# Side-chain substitutions in a minibinder against a Robinsoniella A/B barrel protein

The surface covered by this binder consisted of an exposed helix, the loops around it, and a neighboring patch where a second helix met the target's β-strands. The target was a stress-response A/B barrel domain-containing protein from Robinsoniella. The 88-residue minibinder laid its own β-sheet across the exposed helix and reached the neighboring patch with its C-terminal tail.

Target sequence: MVKHILFWALKPEKKQDAEEIVTELNRKFQNMQPQIKGLLKAEVGANYNGGEFDFALYTEFVDRVSEIAYQGHPEHVKIKEYIKAITVGKVCVDYEC

Starting binder sequence: GVKRFSLFAGNTPTELTDAEAEEQMAIFGGSVDDALRILGVSIDDTELAFIYDKETDTHTAVIAAPGRRELAIIDSNGEIEIVDRDDA

Predicted structure:
């Protein structure tokens, strides 16, 4: 099993819309998840305790090649373009368990 | 190095033999070789995922290497995009 986890900071002008943005992103990921083979779980959540990052993506994959296929999957690429346009900072951790 | 090639076309991914992987790479013309050159990696040190979507009749190839953040996405037209795997 592979976990692919990201935290993002929203652009300053987007922070007041954080709840709506996160709700829409989680919906997009829930709709995408059954279309991508080997993507076992996807969820997007807002950070409720403050700090540097405004929201997180948590994903689980069967294996490393499934995570690699996800990176190039057309449905995921669409969501990636949207996130890139509204964020200014991110961190990512990938690990096997 | 350890190379791994998989086809995502049905319910379960299929690990490919070298011959089967060559057939998949041929779909993209020389673009797999070009992407390897751009990334600066040997095919022997890569993981390749080939994606076939029967509903749209589209092919995608994704090329990654261990320890590299950058990967290459190749579309049905053979166009290469280099992306960072921590963009989402």

All structures and binding effects described here were computed, and none was tested by experiment. Each step made one or more substitutions in the parent, meaning the best binder up to that point.

## The sheet and its flanking loops

Step 1 introduced p.Asn11Gln + p.Ala64Leu + p.Ile73Val. In the binder, loop residue Asn11 had grazed target Lys37, while Ala64 on strand 4 and Ile73 on strand 5 had rested against target Ile68 and Gly72, respectively. The combination weakened predicted binding and was dropped. The variant could not be placed reliably on the target. Leucine may have crowded target Ile68, but its effect was not isolated.

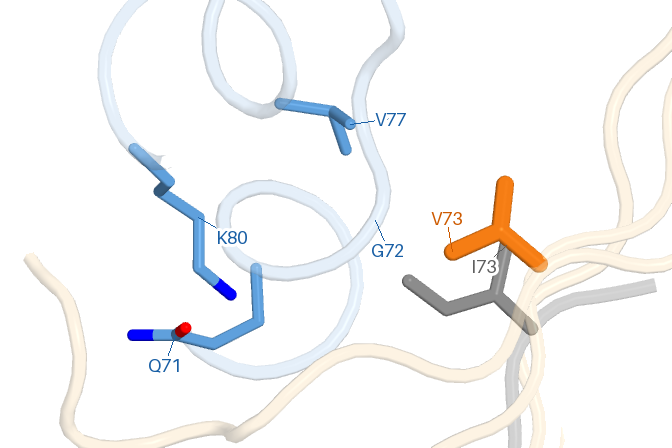
Binder p.Ile73Val near target Gln71, Gly72, Val77 and Lys80, with the old side chain in gray, the new in orange and target residues in blue. These views use one predicted model apiece and draw its polar contacts as dashes; a bond that most other predictions lack is treated as absent in the text.

Step 2 made p.Pro66Ala in a loop, where the proline had lightly touched target Arg64. With this substitution, the binder was expected to bind about as tightly, and the parent was kept. Alanine had no lasting target contact, although binder Arg69 gained a salt bridge to target Asp94. The rigid proline ring appeared dispensable.

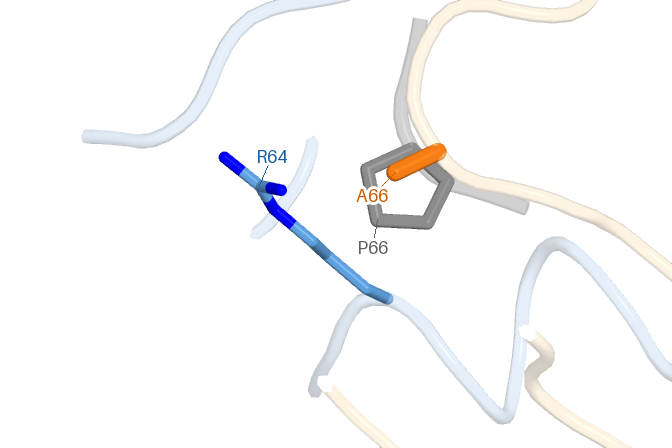
Binder p.Pro66Ala beside target Arg64.

Step 3 combined p.Ser6Val + p.Ile51Trp + p.Ala88Tyr. Binder Ser6 on strand 1 had contacted target Val65, and Ile51 on strand 3 had met target Ala69 and His73. The binder's terminal Ala88 had lain against target Trp8 and Lys80, its backbone hydrogen-bonded to target His4, Tyr70 and His76. Judged against the parent, the variant's predicted hold was looser. No dependable binding arrangement emerged. The large aromatic rings may have lacked room, though no single substitution could be blamed.

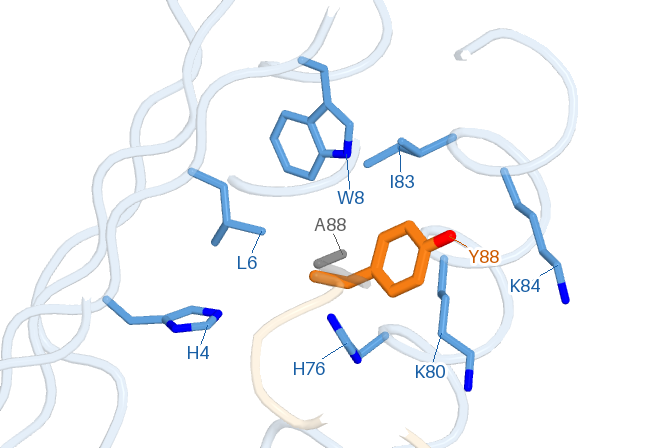
Binder p.Ala88Tyr among target residues including His4, Trp8, His76 and Lys80.

Step 4 applied p.Arg68Asn to a loop residue without a persistent target partner. The modeled interface bound about the same, so the parent stayed. Asparagine also found no partner, which probably explained why the charge could be spared. Elsewhere, binder Arg69 paired with target Asp94, and binder Ala88 lost contact with target Trp8.

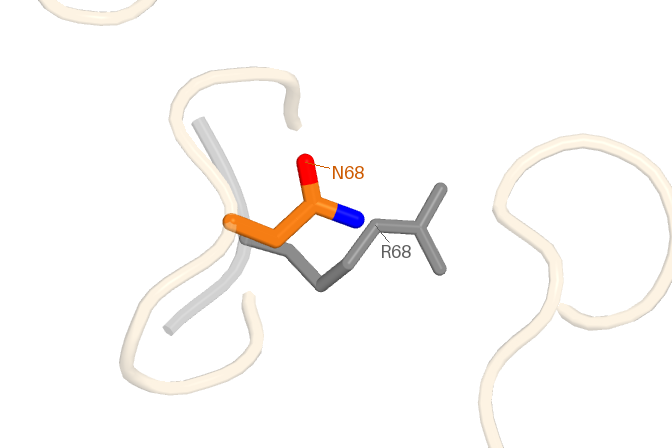
Binder p.Arg68Asn, with no target residue near enough to show.

Step 5 tested p.Phe8Asp + p.Asp86Glu + p.Asp87Thr. Binder Phe8 on strand 1 had covered target Lys37, Val65, Ser66 and Ala69. In the tail, Asp86 had touched target Cys92, while Asp87 had leaned on target Lys80 and formed a salt bridge with target Lys90. With these substitutions present, the binder's hold was predicted to loosen. Its placement was uncertain, but removing either a broad aromatic surface or the charge facing the lysines could plausibly have contributed.

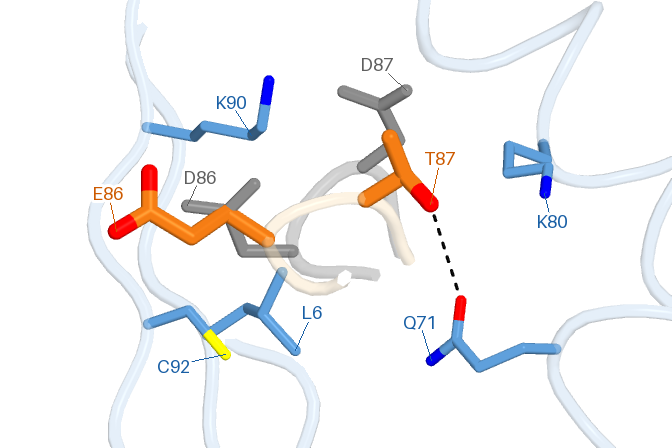
Binder p.Asp86Glu + p.Asp87Thr near target Lys80, Lys90 and Cys92.

Step 6 brought together p.Ile51Met + p.Ala64Phe + p.Pro66His. Binder Ile51 had contacted target Ala69 and His73, Ala64 had sat against target Ile68, and Pro66 had skimmed target Arg64. The set weakened computed binding and was discarded, leaving no trustworthy geometry to inspect. As in step 1, a larger side chain at binder position 64 was a possible but unproven cause.

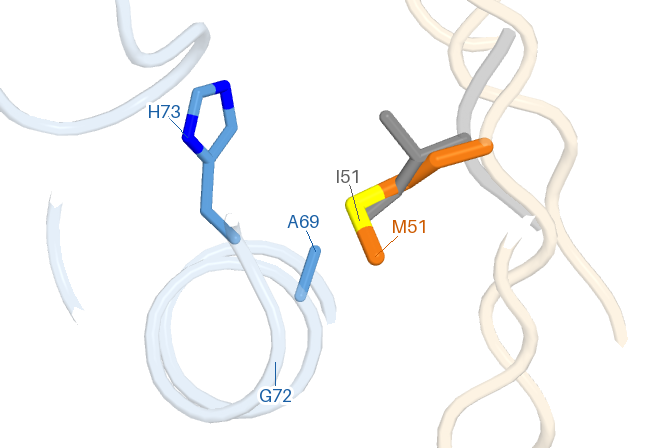
Binder p.Ile51Met opposite target Ala69, Gly72 and His73.

## Strands facing the exposed helix

Step 7 made p.Ile73Arg alone, replacing the isoleucine that lay over target Gly72. With arginine, the binder was expected to bind far less tightly, and it had no well-defined position on the target. Glycine has no side chain and lets a partner approach the backbone closely, so a long, charged residue was probably hard to accommodate there.

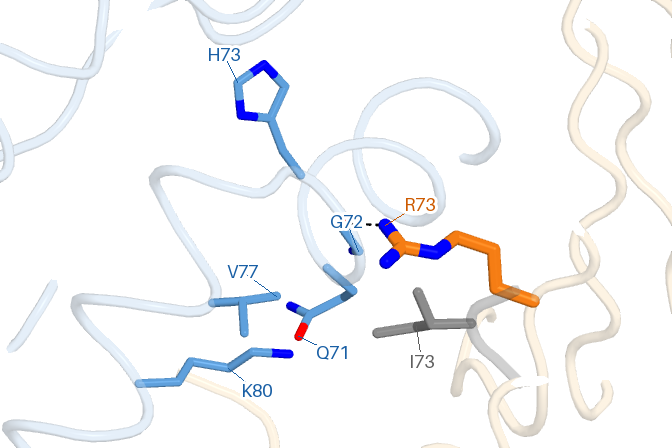
Binder p.Ile73Arg near target Gln71, Gly72, His73, Val77 and Lys80.

Step 8 tried p.Ile73Thr at the same contact with target Gly72. Compared with the parent, the predicted hold was neither firmer nor looser, and isoleucine was retained. Threonine only brushed the glycine, binder Ser6 lost contact with target Val65, and binder Arg69 paired with target Asp94. Threonine is compact and β-branched like isoleucine, suggesting that this position accepted some polarity if the shape was similar.

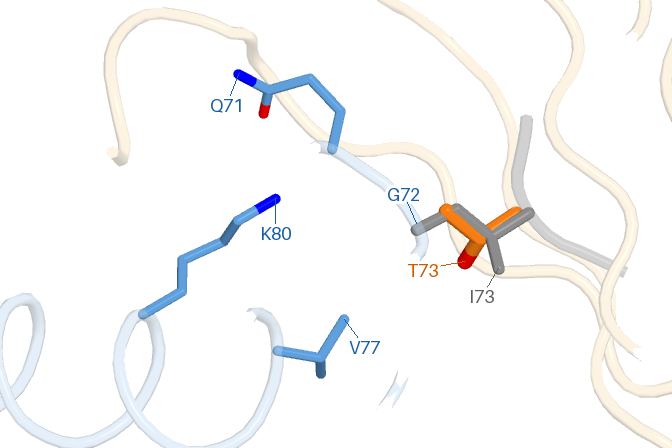
Binder p.Ile73Thr near target Gln71, Gly72, Val77 and Lys80.

Step 9 placed p.His59Arg on strand 4, where histidine had made no consistent target contact. The variant's interface was computed to bind much as before, and the substitution was not kept. Arginine likewise stayed clear of the target, the likely reason it was tolerated here and not at binder position 73.

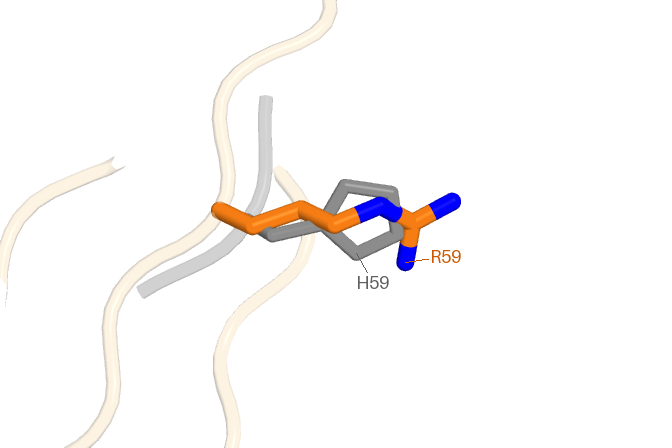
Binder p.His59Arg, with no target residue within drawing distance.

Step 10 isolated p.Ser6Val, at the strand 1 serine facing target Val65. With valine present, the binder's hold was predicted to tighten greatly, and this variant became the parent. Valine still met target Val65, probably suiting that nonpolar surface better than a hydroxyl group had. Binder Lys3 gained a salt bridge to target Asp63, while binder Glu47 and Ala49 picked up contacts with target Arg64 and Ile68, respectively. In step 3, the accompanying substitutions had apparently masked this benefit.

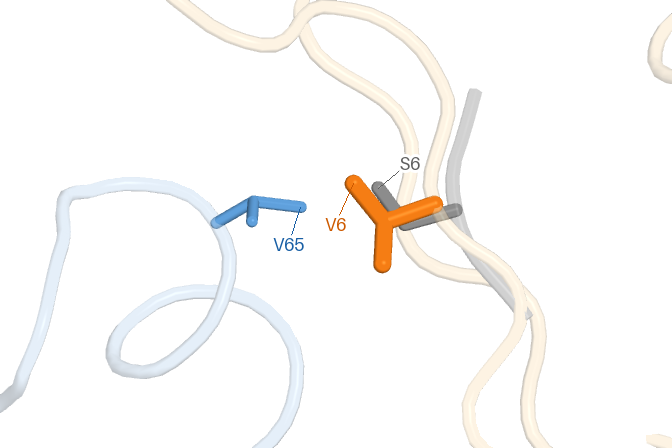
Binder p.Ser6Val against target Val65.

## The sheet's center and the charged rim

Step 11 combined p.Val6Tyr + p.Glu47Trp + p.Asp86Ile. Binder Val6 had met target Val65, and Asp86 had touched target Lys90 and Cys92. Binder Glu47 on strand 3 had lain along target Arg64 and Ile68, forming a salt bridge with the arginine. The substitutions sharply weakened predicted binding. Each new side chain kept the same neighbors, but tryptophan could not supply the salt bridge. Binder Lys3 and Arg69 also lost their bridges to target Asp63 and Asp94, and binder Ala49 left target Ile68. Added bulk and lost charge pairing probably outweighed contacts gained with target Gln71 and His73.

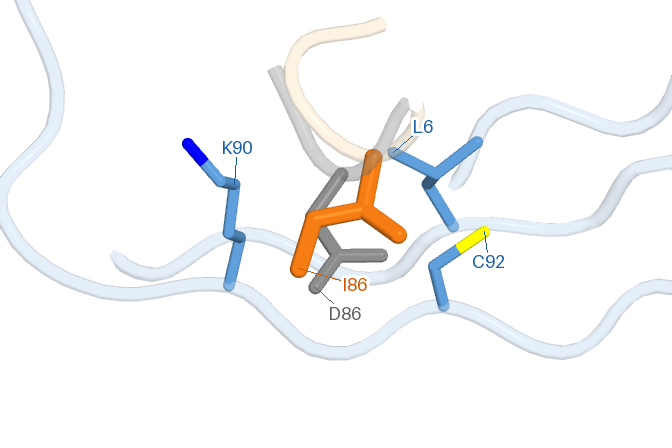
Binder p.Asp86Ile near target Leu6, Lys90 and Cys92.

Step 12 introduced p.Val62Trp + p.Leu71Asp + p.Arg85Glu. Binder Val62 on strand 4 had contacted target Ile68. Binder Leu71 on strand 5 and Arg85 in the tail had both touched target Gln71, with the arginine also pairing with target Glu67. With this set, the binder was expected to bind much less tightly, and no reliable complex was obtained. Crowding by tryptophan and repulsion between the new acids and target Glu67 were both plausible causes.

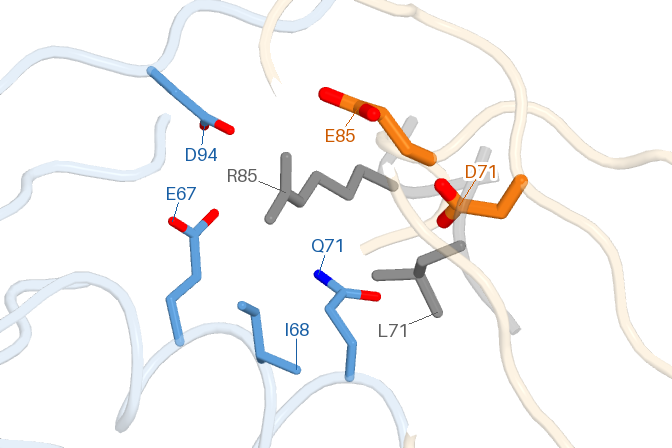
Binder p.Leu71Asp + p.Arg85Glu near target Glu67, Ile68, Gln71 and Asp94.

Step 13 made p.Ile51Glu, where isoleucine had rested on target Ala69. Relative to the parent, the modeled hold was looser. Glutamate only grazed target Lys37, Ala69 and His73, and binder Ala49 and Asp87 lost packing against target Ile68 and Lys84. Binder Arg4 replaced Lys3 as the partner of target Asp63, and binder Gly10 gained a backbone hydrogen bond to target Lys37. These additions apparently could not offset placing a charge over a nonpolar spot.

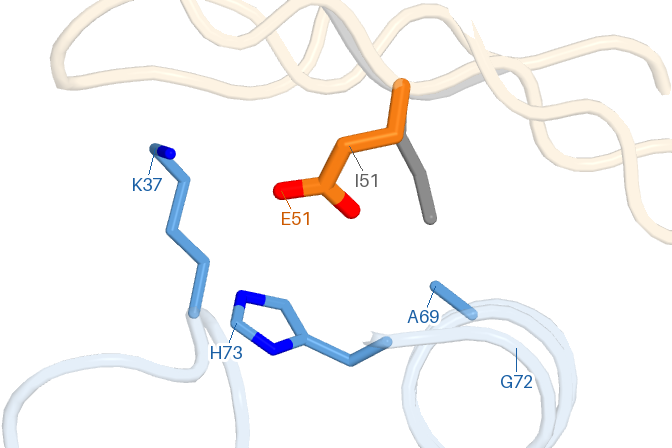
Binder p.Ile51Glu near target Lys37, Ala69, Gly72 and His73.

Step 14 altered the tail with p.Arg85Lys + p.Asp87Ser + p.Ala88Val. Binder Arg85 had formed a salt bridge with target Glu67, and binder Asp87 had done so with target Lys84 and Lys90. The backbone of binder Ala88 had hydrogen-bonded to target His4, Tyr70 and His76. The variant's interface was predicted to bind worse. Those salt bridges vanished, and of those hydrogen bonds valine kept only the one to target His4. The tail's polar network therefore seemed important as a whole, and lysine did not reproduce arginine's pairing in this setting despite its equal charge.

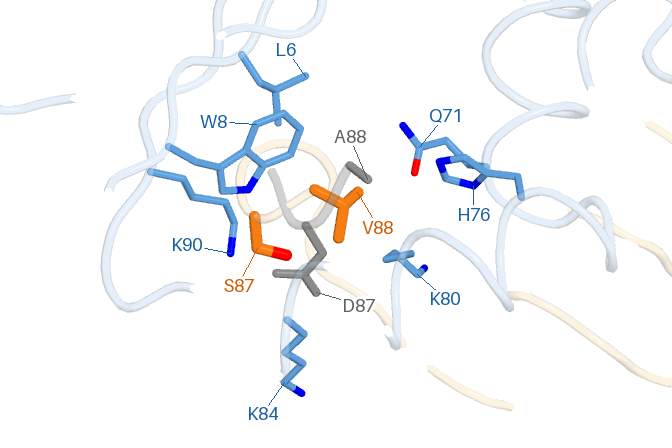
Binder p.Asp87Ser + p.Ala88Val near target Trp8, His76, Lys80, Lys84 and Lys90.

Step 15 tested p.Ile51Leu, again replacing the isoleucine over target Ala69. With leucine in place, the binder's hold was expected to tighten, and the variant became the parent. Leucine kept that contact and also reached target His73. It branches farther from the backbone than isoleucine, so the same nonpolar volume probably fitted better in this shape.

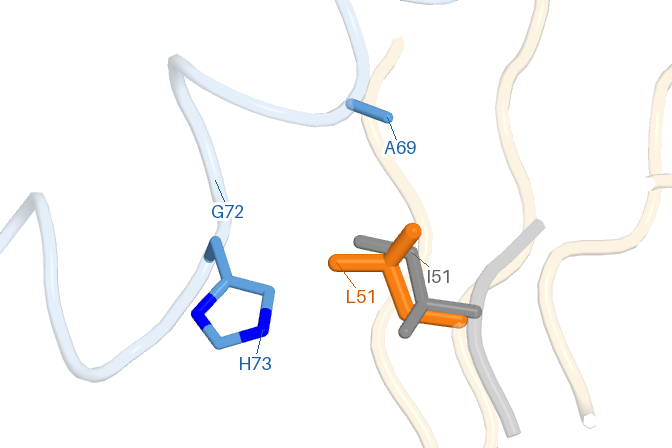
Binder p.Ile51Leu opposite target Ala69, Gly72 and His73.

## The tail and the N-terminal strands

Step 16 made p.Asp86Ser, where aspartate had lain against target Lys90 and Cys92. The substitution had no appreciable effect on predicted binding and was not carried forward. Serine kept only the cysteine contact. Binder Arg4 and Arg85 gained polar links to target Asp63 and Gln71, while binder Ala49 and Val62 lost contact with target Ile68 and Gly72. The aspartate had formed no salt bridge, which may explain why it was replaceable.

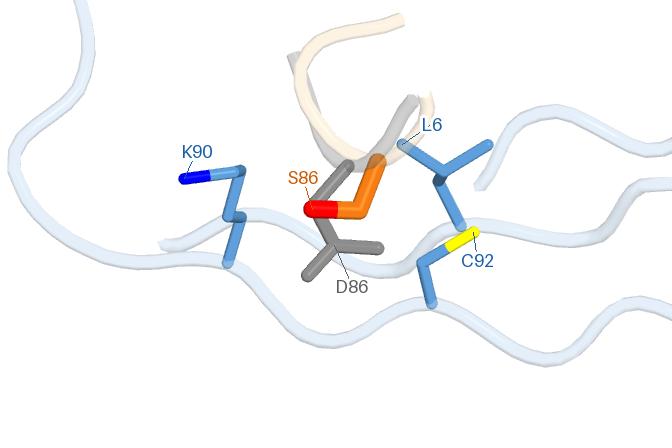
Binder p.Asp86Ser near target Leu6, Lys90 and Cys92.

Step 17 applied p.Val6Ser, restoring the starting residue opposite target Val65. With serine, the binder was expected to bind far less tightly. The contact with target Val65 persisted, but binder Glu47 lost its salt bridge to target Arg64 and binder Ala49 left target Ile68. New contacts with target Asp63 and His76 did not compensate. This mirrored step 10 and supported a preference for nonpolar packing here.

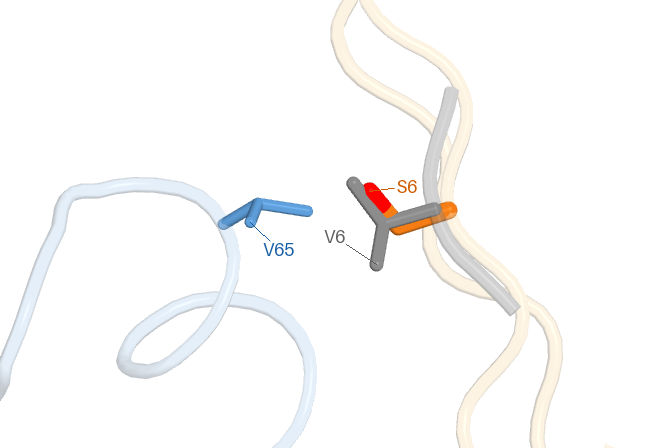
Binder p.Val6Ser against target Val65.

Step 18 tried p.Val6Leu at the same contact with target Val65. Judged against the parent, the computed hold was much looser. Leucine still touched the target valine, but binder Glu47 and Ala49 lost packing against target Arg64 and Ile68. Being nonpolar was evidently insufficient, and the longer side chain may have propped the sheet away from the helix.

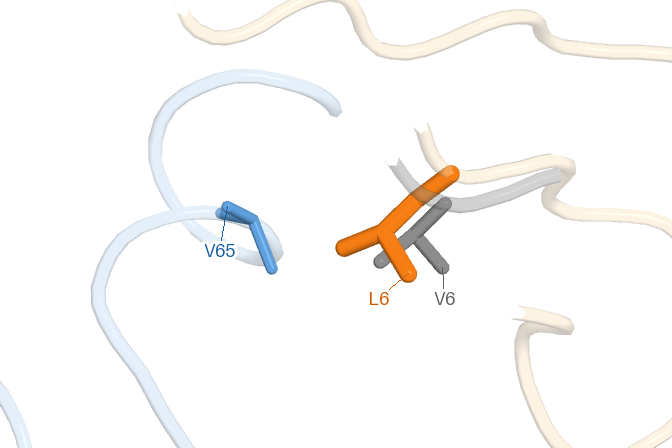
Binder p.Val6Leu against target Val65.

Step 19 combined p.Pro13Ala + p.Leu48Ile + p.Asp86Ser. Binder Pro13 on strand 2 had rested on target Lys37, Leu48 on strand 3 had skimmed target Val65, and Asp86 had contacted target Lys90 and Cys92. The variant's interface was predicted to bind better, and it became the parent. The new alanine and isoleucine touched the same partners only lightly, and serine kept the cysteine contact. Binder Arg4 paired with target Asp63, binder Arg85 gained a backbone hydrogen bond to target Gln71, and binder Leu51 shifted from target His73 to Gly72. Because p.Asp86Ser alone had been neutral, the gain probably required at least one of its companions, but the contacts did not show how.

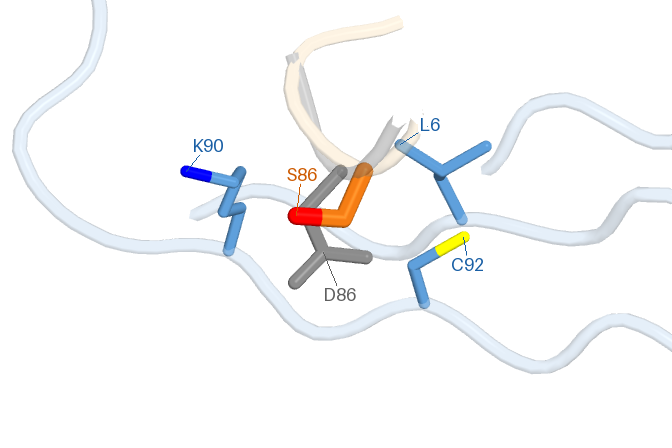
Binder p.Asp86Ser beside target Leu6, Lys90 and Cys92.

## The whole interface

The best design overall carried p.Ser6Val + p.Pro13Ala + p.Leu48Ile + p.Ile51Leu + p.Asp86Ser and was predicted to bind far better than the start, with a confidently modeled interface.

Final binder sequence: GVKRFVLFAGNTATELTDAEAEEQMAIFGGSVDDALRILGVSIDDTEIAFLYDKETDTHTAVIAAPGRRELAIIDSNGEIEIVDRSDA

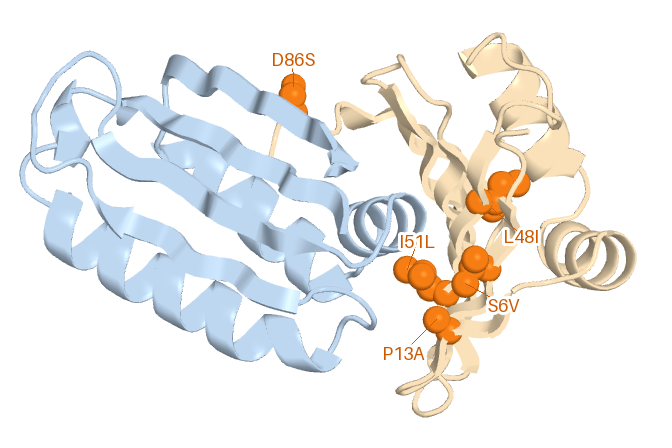
The final complex, with the target in pale blue, the binder in pale orange and side chains that differ from the start as orange spheres.

The predictions favored a closely fitted, mostly nonpolar sheet over the target's exposed helix. The clearest preferences were valine at binder position 6, where both serine and leucine fared far worse against target Val65, and leucine at binder position 51 over target Ala69. Binder position 73 accepted isoleucine or threonine over target Gly72. Binder Phe8, Ala49, Val62, Ala64 and Leu71 completed this face, although none was varied alone.

Around that face, the favored designs kept complementary charges: binder Glu47 with target Arg64, binder Arg85 with target Glu67, and binder Asp87 with target Lys84 and Lys90. They also kept the binder's small terminal Ala88 and its backbone hydrogen bonds. The predictions argued against glutamate at binder position 51 and arginine at 73 and, on the weaker evidence of combined substitutions, against adding bulk to the sheet or stripping the tail of its salt bridges.